Edits to an antibody Fv against a phage virion structural protein

The target is a virion structural protein from an unclassified Caudoviricetes, possibly a single domain of it: MSWILATIVSTGAIGELPVVKEEEVSVSSIEVCRAIIDQHSSLYTRNNWNISYHRGDNSELHVINTNRTTKIIFVCKEKK

The starting Fv, heavy chain (HC) and light chain (LC): VH: EVQLVESGGGLVQPGGSLRLSCAASGFTIDQYYIHWVRQAPGKGLEWVASIGDFQGYIYYADSVKGRFTISADTSKNTAYLQMNSLRAEDTAVYYCARFTYRERGGVLYYESYWGQGTLVTVSS VL: DIQMTQSPSSLSASVGDRVTITCRASQSVSKYLAWYQQKPGKAPKLLIYSADKLESGVPSRFSGSRSGTDFTLTISSLQPEDFATYYCQQVRRIPLTFGQGTKVEIK

The predicted pose of the binder on its target:
């Protein structure tokens, strides 16, 4: 089974329904996917974004900037 | 497959309260935008409230502001509409919907999924 | 708030007729306009998005167009199953307003 890192970006001005951008890249394993997510966690923490993990296995990371105009979701998915 | 199932409708007296539920399957609600849209008998569609995939995207129609509260419980994959201080004009079928524009590989799509609705009747 | 003025409120037409329904937005909504069909007792069904893009599985007799803030839904040859009420909705800016609807009756 192969794995996918999905990146989901929501950007919008206050009062607008955002347009949601999605990208998927293949990754060789869940461990590689989690390593990439950990790199993102470190990056966004250094840039003072609010971060939260949304699965007990660290396979889904949500980051949101301080003025809440951008949210990014990084999530590992198993490809069938 | 994406499904939305509303529940919690019924008959209630003016000034009463009801909580509507929108159970989602086929997707995780904290990654999407969920909306409540209502339709009074014989009338058109009226947007009521929206909740997004990040805190701070919570909006209400002026007609329900201060009386209705939209929320989500990600552990149950369910959105809610708490309706307080109900009035006769709140009588409607309430739909839960998931709609937004999405872009994948540079191509723009609009996704729109609706439940079948739940009837709320506010009557003395 | 952005008002959507939909016309006509109702119409009667024969099978095979060309039917046109219009919506005017009070402010620009860019292309973020959807058209829905609703049959009695059912949830709305998406027909057109981005003003002129046909949703998958929707018959090609349906089409949409935009000129500035004026939007048009056209049914090129009305069929018996097209008896329904039609709504436009702008999805650019909160509140996400609908037009008042157009009831299409087939005679």
């Amino acid at each position: 089974m192969s794995w996918i890192l999905a990146t989901i970006v929501s950007t919008g001005a206050i009062g607008e329904l955002p347009v949601v951008k999605e990208e998927e890249v293949s990754v060789s394993s869940i461990e590689v996917c989690r390593a990439i997510i950990d790199q993102h966690s470190s990056l966004y923490t250094r840039n003072n974004w609010n971060i939260s993990y949304h699965r007990g296995d660290n396979s889904e990371l949500h980051v949101i900037n301080t003025n809440r105009t951008t949210k990014i979701i990084f999530v590992c998915k198993e490809k069938k | 497959e994406v499904q939305l199932v509303e529940s919690g409708g019924g008959l209630v007296q003016p000034g009463g309260s009801l909580r509507l539920s929108c159970a989602a399957s086929g997707f995780t609600i904290d990654q999407y935008y969920i909306h409540w849209v209502r339709q009074a008998p014989g009338k058109g569609l009226e947007w009521v409230a929206s909740i997004g995939d990040f805190q701070g995207y919570i909006y209400y129609a002026d007609s329900v502001k201060g009386r209705f509260t939209i929320s989500a419980d990600t552990s149950k994959n369910t959105a809610y509409l708490q309706m307080n201080s109900l009035r006769a004009e709140d009588t409607a079928v309430y739909y839960c919907a998931r709609f937004t524009y999405r872009e994948r590989g540079g191509v723009l799509y609009y996704e729109s999924y609706w439940g079948q609705g739940t009837l709320v009747t506010v009557s003395s | 708030d952005i008002q959507m003025t939909q016309s006509p409120s109702s119409l009667s037409a024969s099978v095979g007729d060309r039917v046109t329904i219009t919506c005017r937005a009070s402010q620009s909504v860019s292309k973020y306009l959807a058209w829905y069909q609703q049959k009695p007792g059912k949830a709305p069904k998406l027909l057109i998005y981005s003003a002129d893009k046909l949703e998958s599985g929707v018959p090609s007799r349906f089409s949409g167009s935009r000129s500035g803030t004026d939007f048009t839904l056209t049914i090129s040859s009305l069929q018996p199953e097209d008896f329904a009420t039609y709504y436009c909705q702008q999805v650019r800016r909160i509140p996400l307003t609908f037009g008042q609807g157009t009831k299409v009756e087939i005679k």

The site centers on a target loop, G12 to P18, and the following strand, V19 to E22, with neighbors including I8, S10, E60, I64, R68, K71 and I73. HC CDR3 pairs with the strand through its backbone, LC CDR3 meets the loop, and HC CDR1 and CDR2 cover the loop and its neighbors.

Numbering is sequential along each chain, and residues without an HC or LC label belong to the target. All structures and binding effects are computed estimates, untested by experiment. Each design is built on and compared with the reference, the best design up to that point.

1. The edit is R to I at position 104 in HC CDR3, where the arginine has no lasting target contact. Predicted binding is essentially unchanged, and the reference stays. The isoleucine also finds no partner, so this side chain probably matters little to the interface.

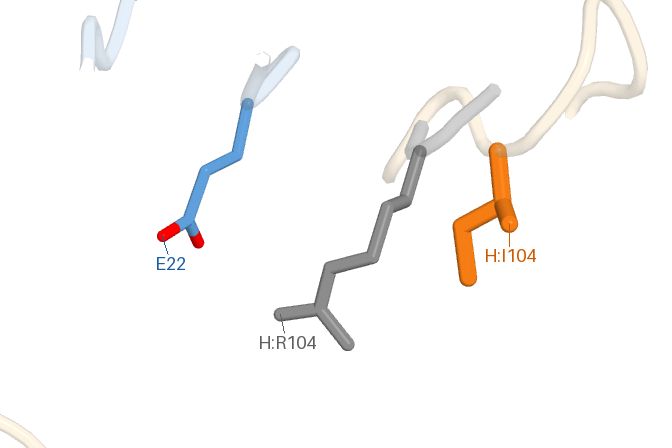
HC R to I at position 104 near E22, with the old side chain gray, the new one orange and the target blue. Dashes in these pictures mark polar contacts in a single prediction; the discussion ignores those that don't recur across predictions.

2. In HC CDR3, T to S at position 100 alters a residue that hydrogen bonds to the P18 backbone. The prediction is level, and the edit is not kept. Serine only grazes L17 and P18, while HC H35 reaches L17 and HC Q55 bonds to S10. These gains may offset the lost bond.

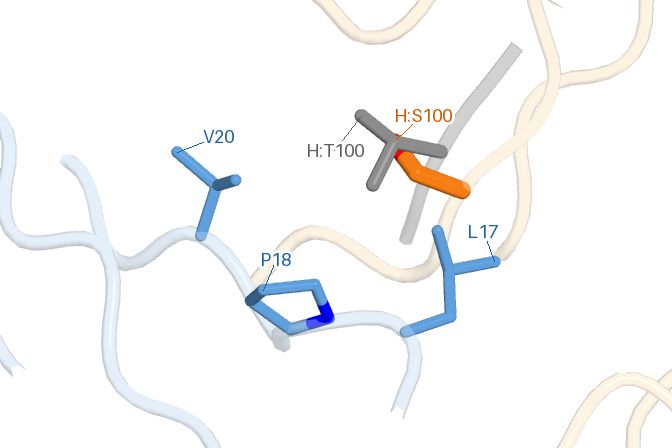
HC T to S at position 100, with L17, P18 and V20.

3. HC E103 in CDR3 pairs backbone to backbone with V20 and rests against K21, and the edit is E to Q at position 103. It is expected neither to help nor to hurt, so glutamate stays. Glutamine loses the K21 contact but keeps the pairing, suggesting that the backbone matters more here than the charge.

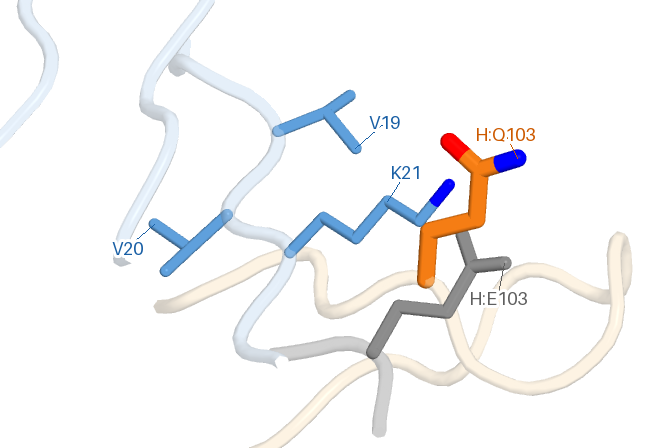
HC E to Q at position 103, with V19, V20 and K21.

4. This design combines Y to N at position 101, R to P at 102 and R to Y at 104 in HC CDR3 with R to Y at 93 in LC CDR3. HC Y101 covers V19 and pairs with the V20 backbone, while HC R102 touches V20 and forms a salt bridge with E22. HC R104 is free, and LC R93 brushes G15 and E16. The design comes out far behind in the prediction and is dropped. Modeling yields no reliable placement. Losing the ring over V19 and putting proline into the paired segment are plausible causes, though neither is isolated.

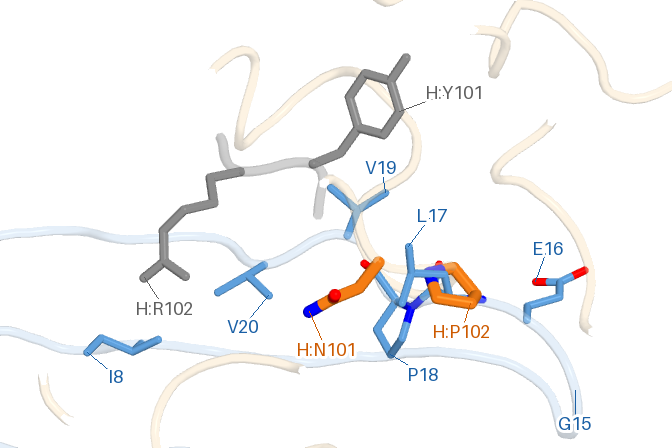
HC Y to N at position 101 and R to P at 102, overlaid on the reference pose near L17 to V20.

5. The edits are F to V at position 99, E to I at 103 and R to I at 104 in HC CDR3, plus R to M at 92 in LC CDR3. HC F99 grazes L17, HC E103 meets V20 and K21, and HC R104 has no partner. LC R92 forms a salt bridge with E16 and a backbone bond with L17. Predicted binding is sharply reduced, and the design is discarded. Its position on the target is uncertain. The HC 104 edit is neutral alone, so suspicion falls on the others, including the loss of charge opposite E16.

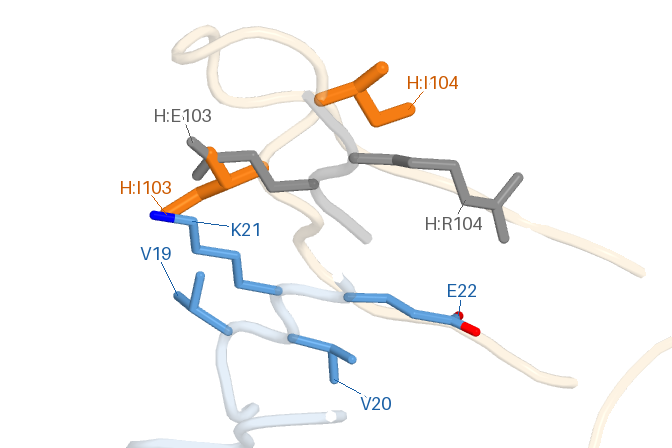
HC E to I at position 103 and R to I at 104, with V19 to E22.

6. R to K at position 92 in LC CDR3 replaces the partner of E16 and the L17 backbone. Predicted binding holds steady, and the reference stands. Lysine preserves both interactions, so either long cation appears to suit E16.

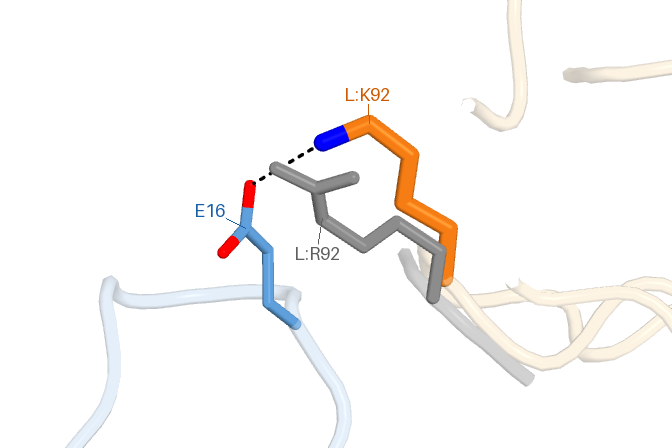
LC R to K at position 92, with E16.

7. HC CDR3 takes R to K at position 102 and E to P at 103, and LC CDR3 takes V to G at 91 and I to S at 94. The old HC residues contact V20 to E22, LC V91 skims L17, and LC I94 lies against G15 and bonds to its backbone. This is expected to be a much weaker binder and is set aside. No dependable complex emerges. Proline lacks the amide hydrogen used in strand pairing, and the LC edits remove nonpolar surface beside the loop. Either could contribute.

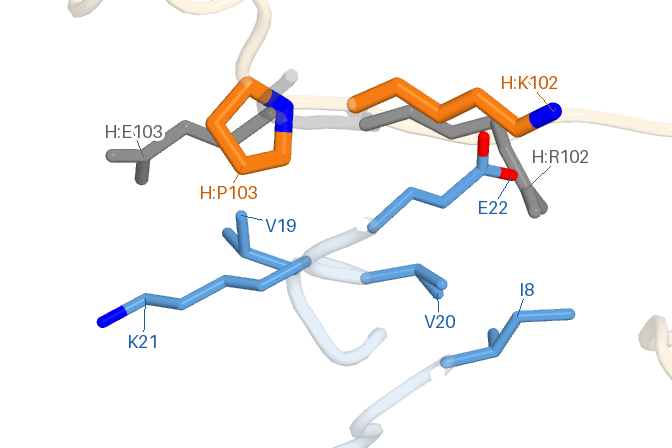
HC E to P at position 103 and R to K at 102, overlaid on the reference pose near V19 to E22.

8. The edit is I to F at position 94 in LC CDR3, whose isoleucine contacts only G15. The design comes out ahead in the prediction and becomes the reference. Phenylalanine keeps the backbone bond and spreads across G15, E16 and L17. Glycine leaves the backbone exposed, and a flat ring probably covers that surface better than a branched chain. Elsewhere, HC Y57 gains contact with R68, and HC R102 loses its packing against V20 and E22 but keeps its salt bridge.

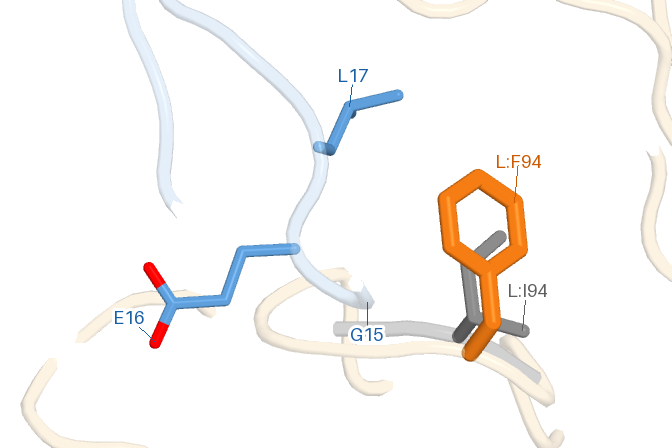
LC I to F at position 94, with G15, E16 and L17.

9. In the new reference, HC Q55 in CDR2 touches I64 and bonds to R68 through its backbone. The edit, Q to L at position 55, is expected to hurt and is not retained. Leucine keeps the bond but trades I64 for R68, T69 and T70. That polar stretch may prefer a flexible side chain with a polar tip.

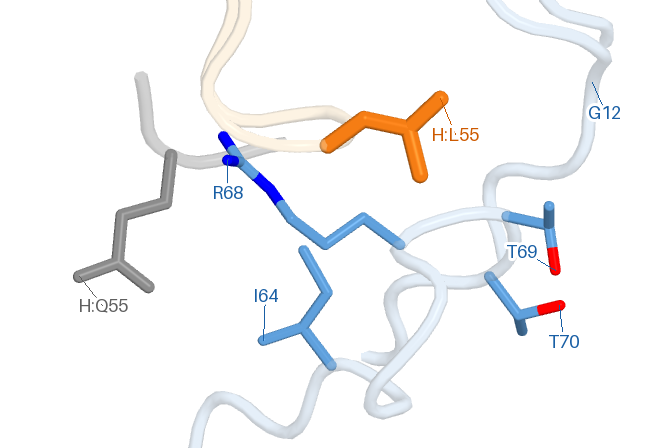
HC Q to L at position 55, with the old binder overlaid on the new pose near I64 and R68 to T70.

10. T to W at position 100 changes an HC CDR3 residue that now rests against V20. Predicted binding is reduced, so threonine stays. Tryptophan touches both P18 and V20, and HC Q31 gains a bond to E60. The added contacts do not explain the decline, although the large ring may crowd the paired segment.

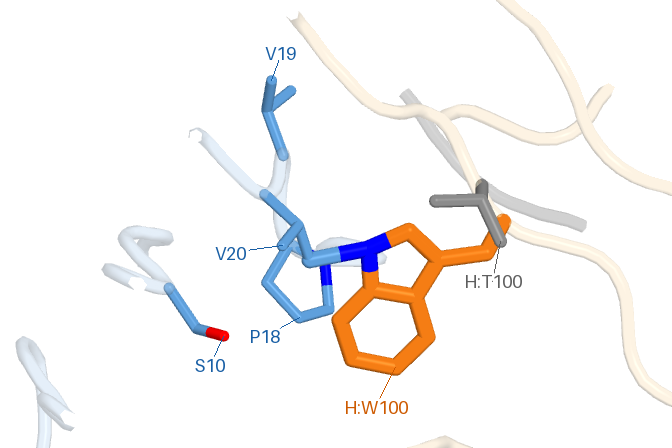
HC T to W at position 100, with S10, P18, V19 and V20.

11. LC R to K at position 92 returns on the current reference, where arginine still engages E16 and L17. The prediction again shows no real difference, and arginine remains. Lysine reproduces the salt bridge and backbone bond, supporting the view that the two are interchangeable here.

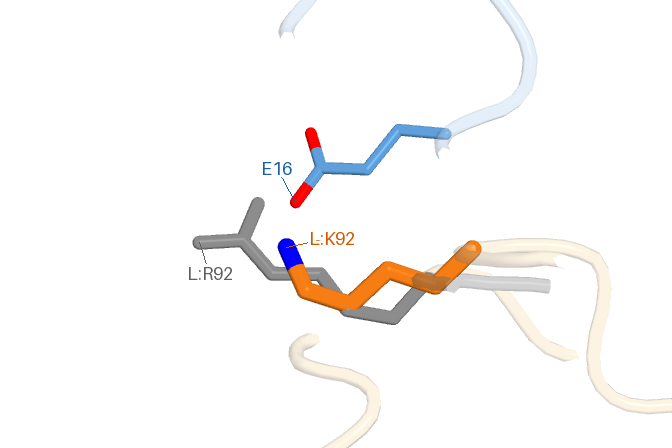
LC R to K at position 92, beside E16.

12. The HC CDR3 edit is T to I at position 100, next to V20. The design falls behind in the prediction and is dropped. Isoleucine still touches V20, and HC D53 gains a salt bridge with K71, so the contacts show no clear cause. Isoleucine is branched like threonine, which points toward its extra bulk or missing hydroxyl.

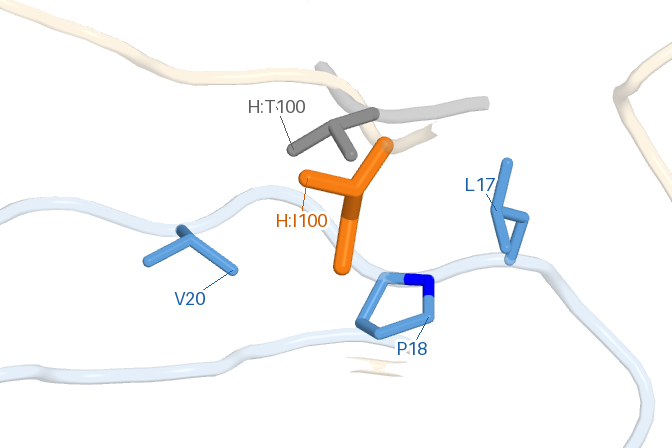
HC T to I at position 100, with L17, P18 and V20.

13. R to Y at position 102 in HC CDR3 replaces the salt-bridge partner of E22. Predicted binding is unchanged, and the edit is not carried forward. Tyrosine lies against V20 instead, and HC D53 forms a salt bridge with K71. The E22 bridge thus seems replaceable.

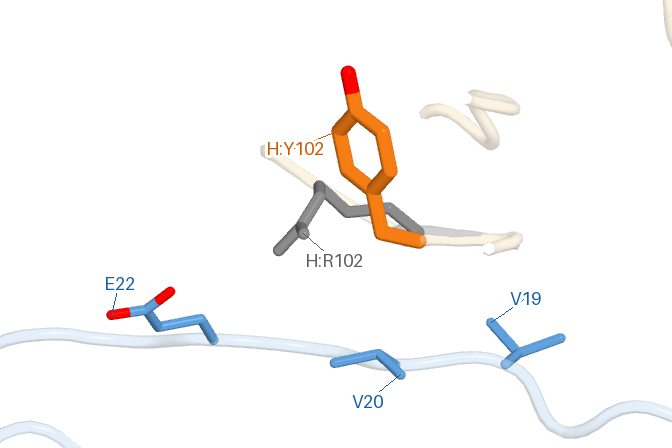
HC R to Y at position 102, with V19, V20 and E22.

14. HC D53 in CDR2 hydrogen bonds to S10 and, through its backbone, to K71. With D to Q at position 53, the design ties in the prediction, leaving the reference in place. Glutamine holds no stable contact, but HC Q55 and HC Y57 gain bonds to the R68 and N67 backbones. The CDR may compensate by resettling.

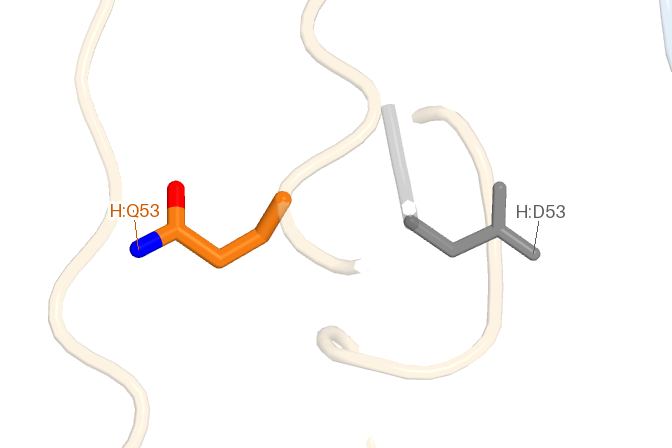
HC D to Q at position 53, with the old binder overlaid on the new pose and no target residue near enough to draw.

15. T to L at position 100 again alters the HC CDR3 neighbor of V20. The result is expected to be a weaker binder and is not kept. Leucine retains the V20 contact, and bonds gained elsewhere do not rescue it. With serine tolerated on the starting design and tryptophan, isoleucine and leucine all behind, the position probably needs something small and polar.

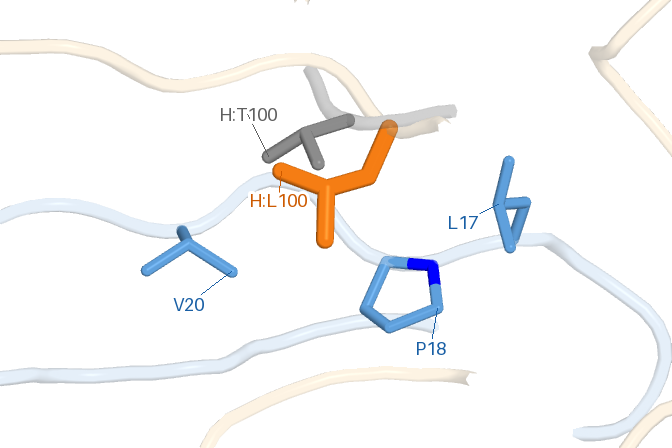
HC T to L at position 100, with L17, P18 and V20.

16. The HC edits are Y to R at position 33 in CDR1, and Y to F at 101, R to Y at 102 and L to S at 108 in CDR3. HC Y33 covers L17 and P18, HC Y101 and HC L108 flank V19, HC Y101 also pairs with V20, and HC R102 bridges to E22. Together the edits are expected to hurt, and none is kept. HC F101 keeps the pairing and adds L17, and HC Y102 meets V20. However, HC R33 only brushes L17, and HC S108 loses V19. Reduced cover of these nonpolar residues is a likely cause, though no edit is singled out.

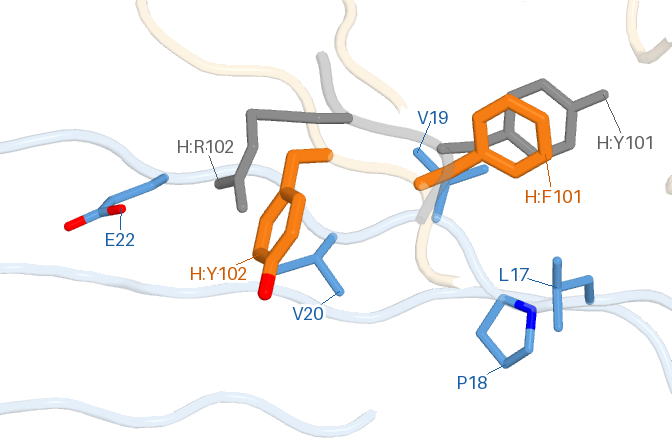
HC Y to F at position 101 and R to Y at 102, with L17 to V20 and E22.

17. This design makes HC edits D to S at position 30 in CDR1, Y to Q at 57 in CDR2, and Y to W at 101 and R to Y at 102 in CDR3. HC D30 sits near the like-charged E60 and bonds to K71 through its backbone, HC Y57 touches I14 and R68, and the CDR3 pair engages V19, V20 and E22. Predicted binding is about the same, so the reference holds. HC S30 bonds to E60, HC W101 adds L17 and HC Y102 meets V20, but HC Q57 loses hold of the target. Relieved repulsion and wider cover may balance that loss.

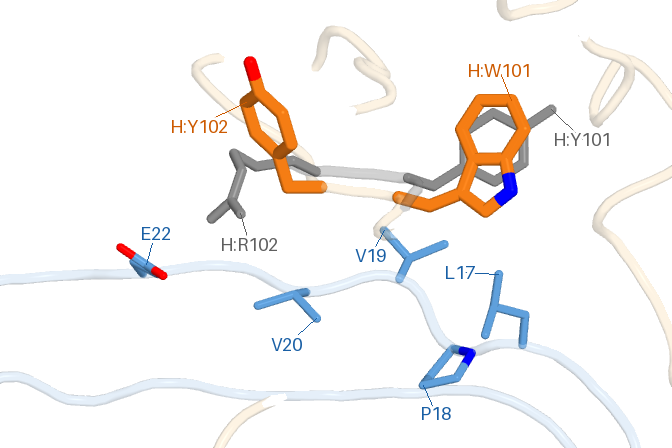
HC Y to W at position 101 and R to Y at 102, with L17 to V20 and E22.

18. The edits are Y to F at position 33 in HC CDR1, Q to K at 55 and Y to R at 57 in HC CDR2, and V to L at 91 in LC CDR3. HC Y33 covers L17 and P18, HC Q55 meets I64 and R68, HC Y57 touches I14 and R68, and LC V91 grazes L17. Predicted binding is improved, and this design becomes the reference. HC F33 and HC K55 preserve their predecessors' contacts, while LC L91 settles against L17. HC R57 still touches I14 and now hydrogen bonds to the backbones of G12, A13, E16 and R68. HC D53 gains the K71 salt bridge, and LC R92 loses its L17 bond. Arginine's several donors suit exposed loop carbonyls, and leucine reaches farther than valine. Both may help, but the credit belongs to the set.

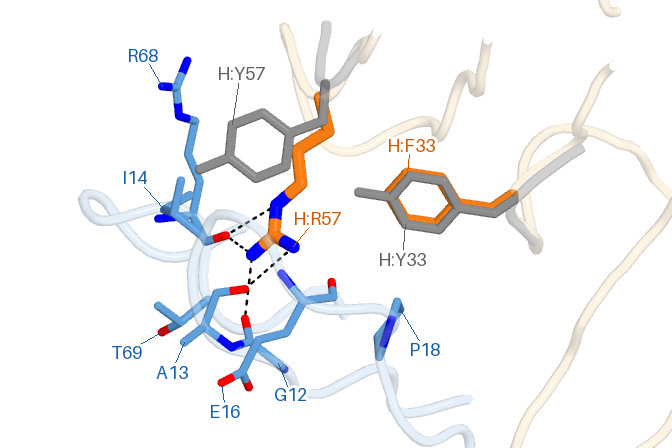
HC Y to R at position 57 and Y to F at 33, with G12, A13, I14, E16, P18 and R68.

The best design overall is design 18, which also carries LC F94 from design 8: VH: EVQLVESGGGLVQPGGSLRLSCAASGFTIDQYFIHWVRQAPGKGLEWVASIGDFKGRIYYADSVKGRFTISADTSKNTAYLQMNSLRAEDTAVYYCARFTYRERGGVLYYESYWGQGTLVTVSS VL: DIQMTQSPSSLSASVGDRVTITCRASQSVSKYLAWYQQKPGKAPKLLIYSADKLESGVPSRFSGSRSGTDFTLTISSLQPEDFATYYCQQLRRFPLTFGQGTKVEIK

It comes out far ahead of the start in the prediction, with moderate confidence in the modeled interface.

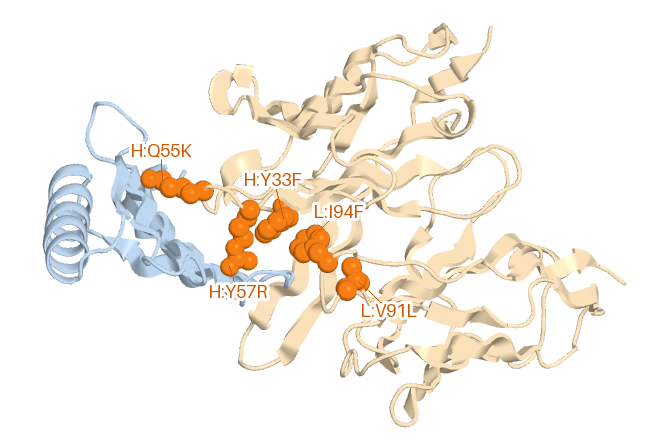
The final complex, with the target pale blue, the binder pale orange and side chains that differ from the start as orange spheres.

The predictions favor a binder that covers the target's nonpolar stretch from L17 to V20 and satisfies its exposed backbone. Phenylalanine at LC 94, over G15 to L17, is the one gain traced to a single edit. The favored arrangement also has aromatic rings at HC 33 and HC 101, and leucines at LC 91 and HC 108 against L17 and V19. Arginine at HC 57 bonds to the loop backbone, though its benefit is seen only in combination. HC 101 and HC 103 pair with the V20 backbone, and arginine or lysine at LC 92 meets E16.

HC 100 appears best kept small and polar, and HC 55 long with a polar tip, while HC 53, 102 and 104 tolerate the single edits tried. The predictions disfavor larger hydrophobic residues at HC 100 and leucine at HC 55. Less certainly, because the evidence comes from combined edits, they argue against proline at HC 102 or 103, losing the charge at LC 92, and stripping nonpolar cover from L17, P18 and V19.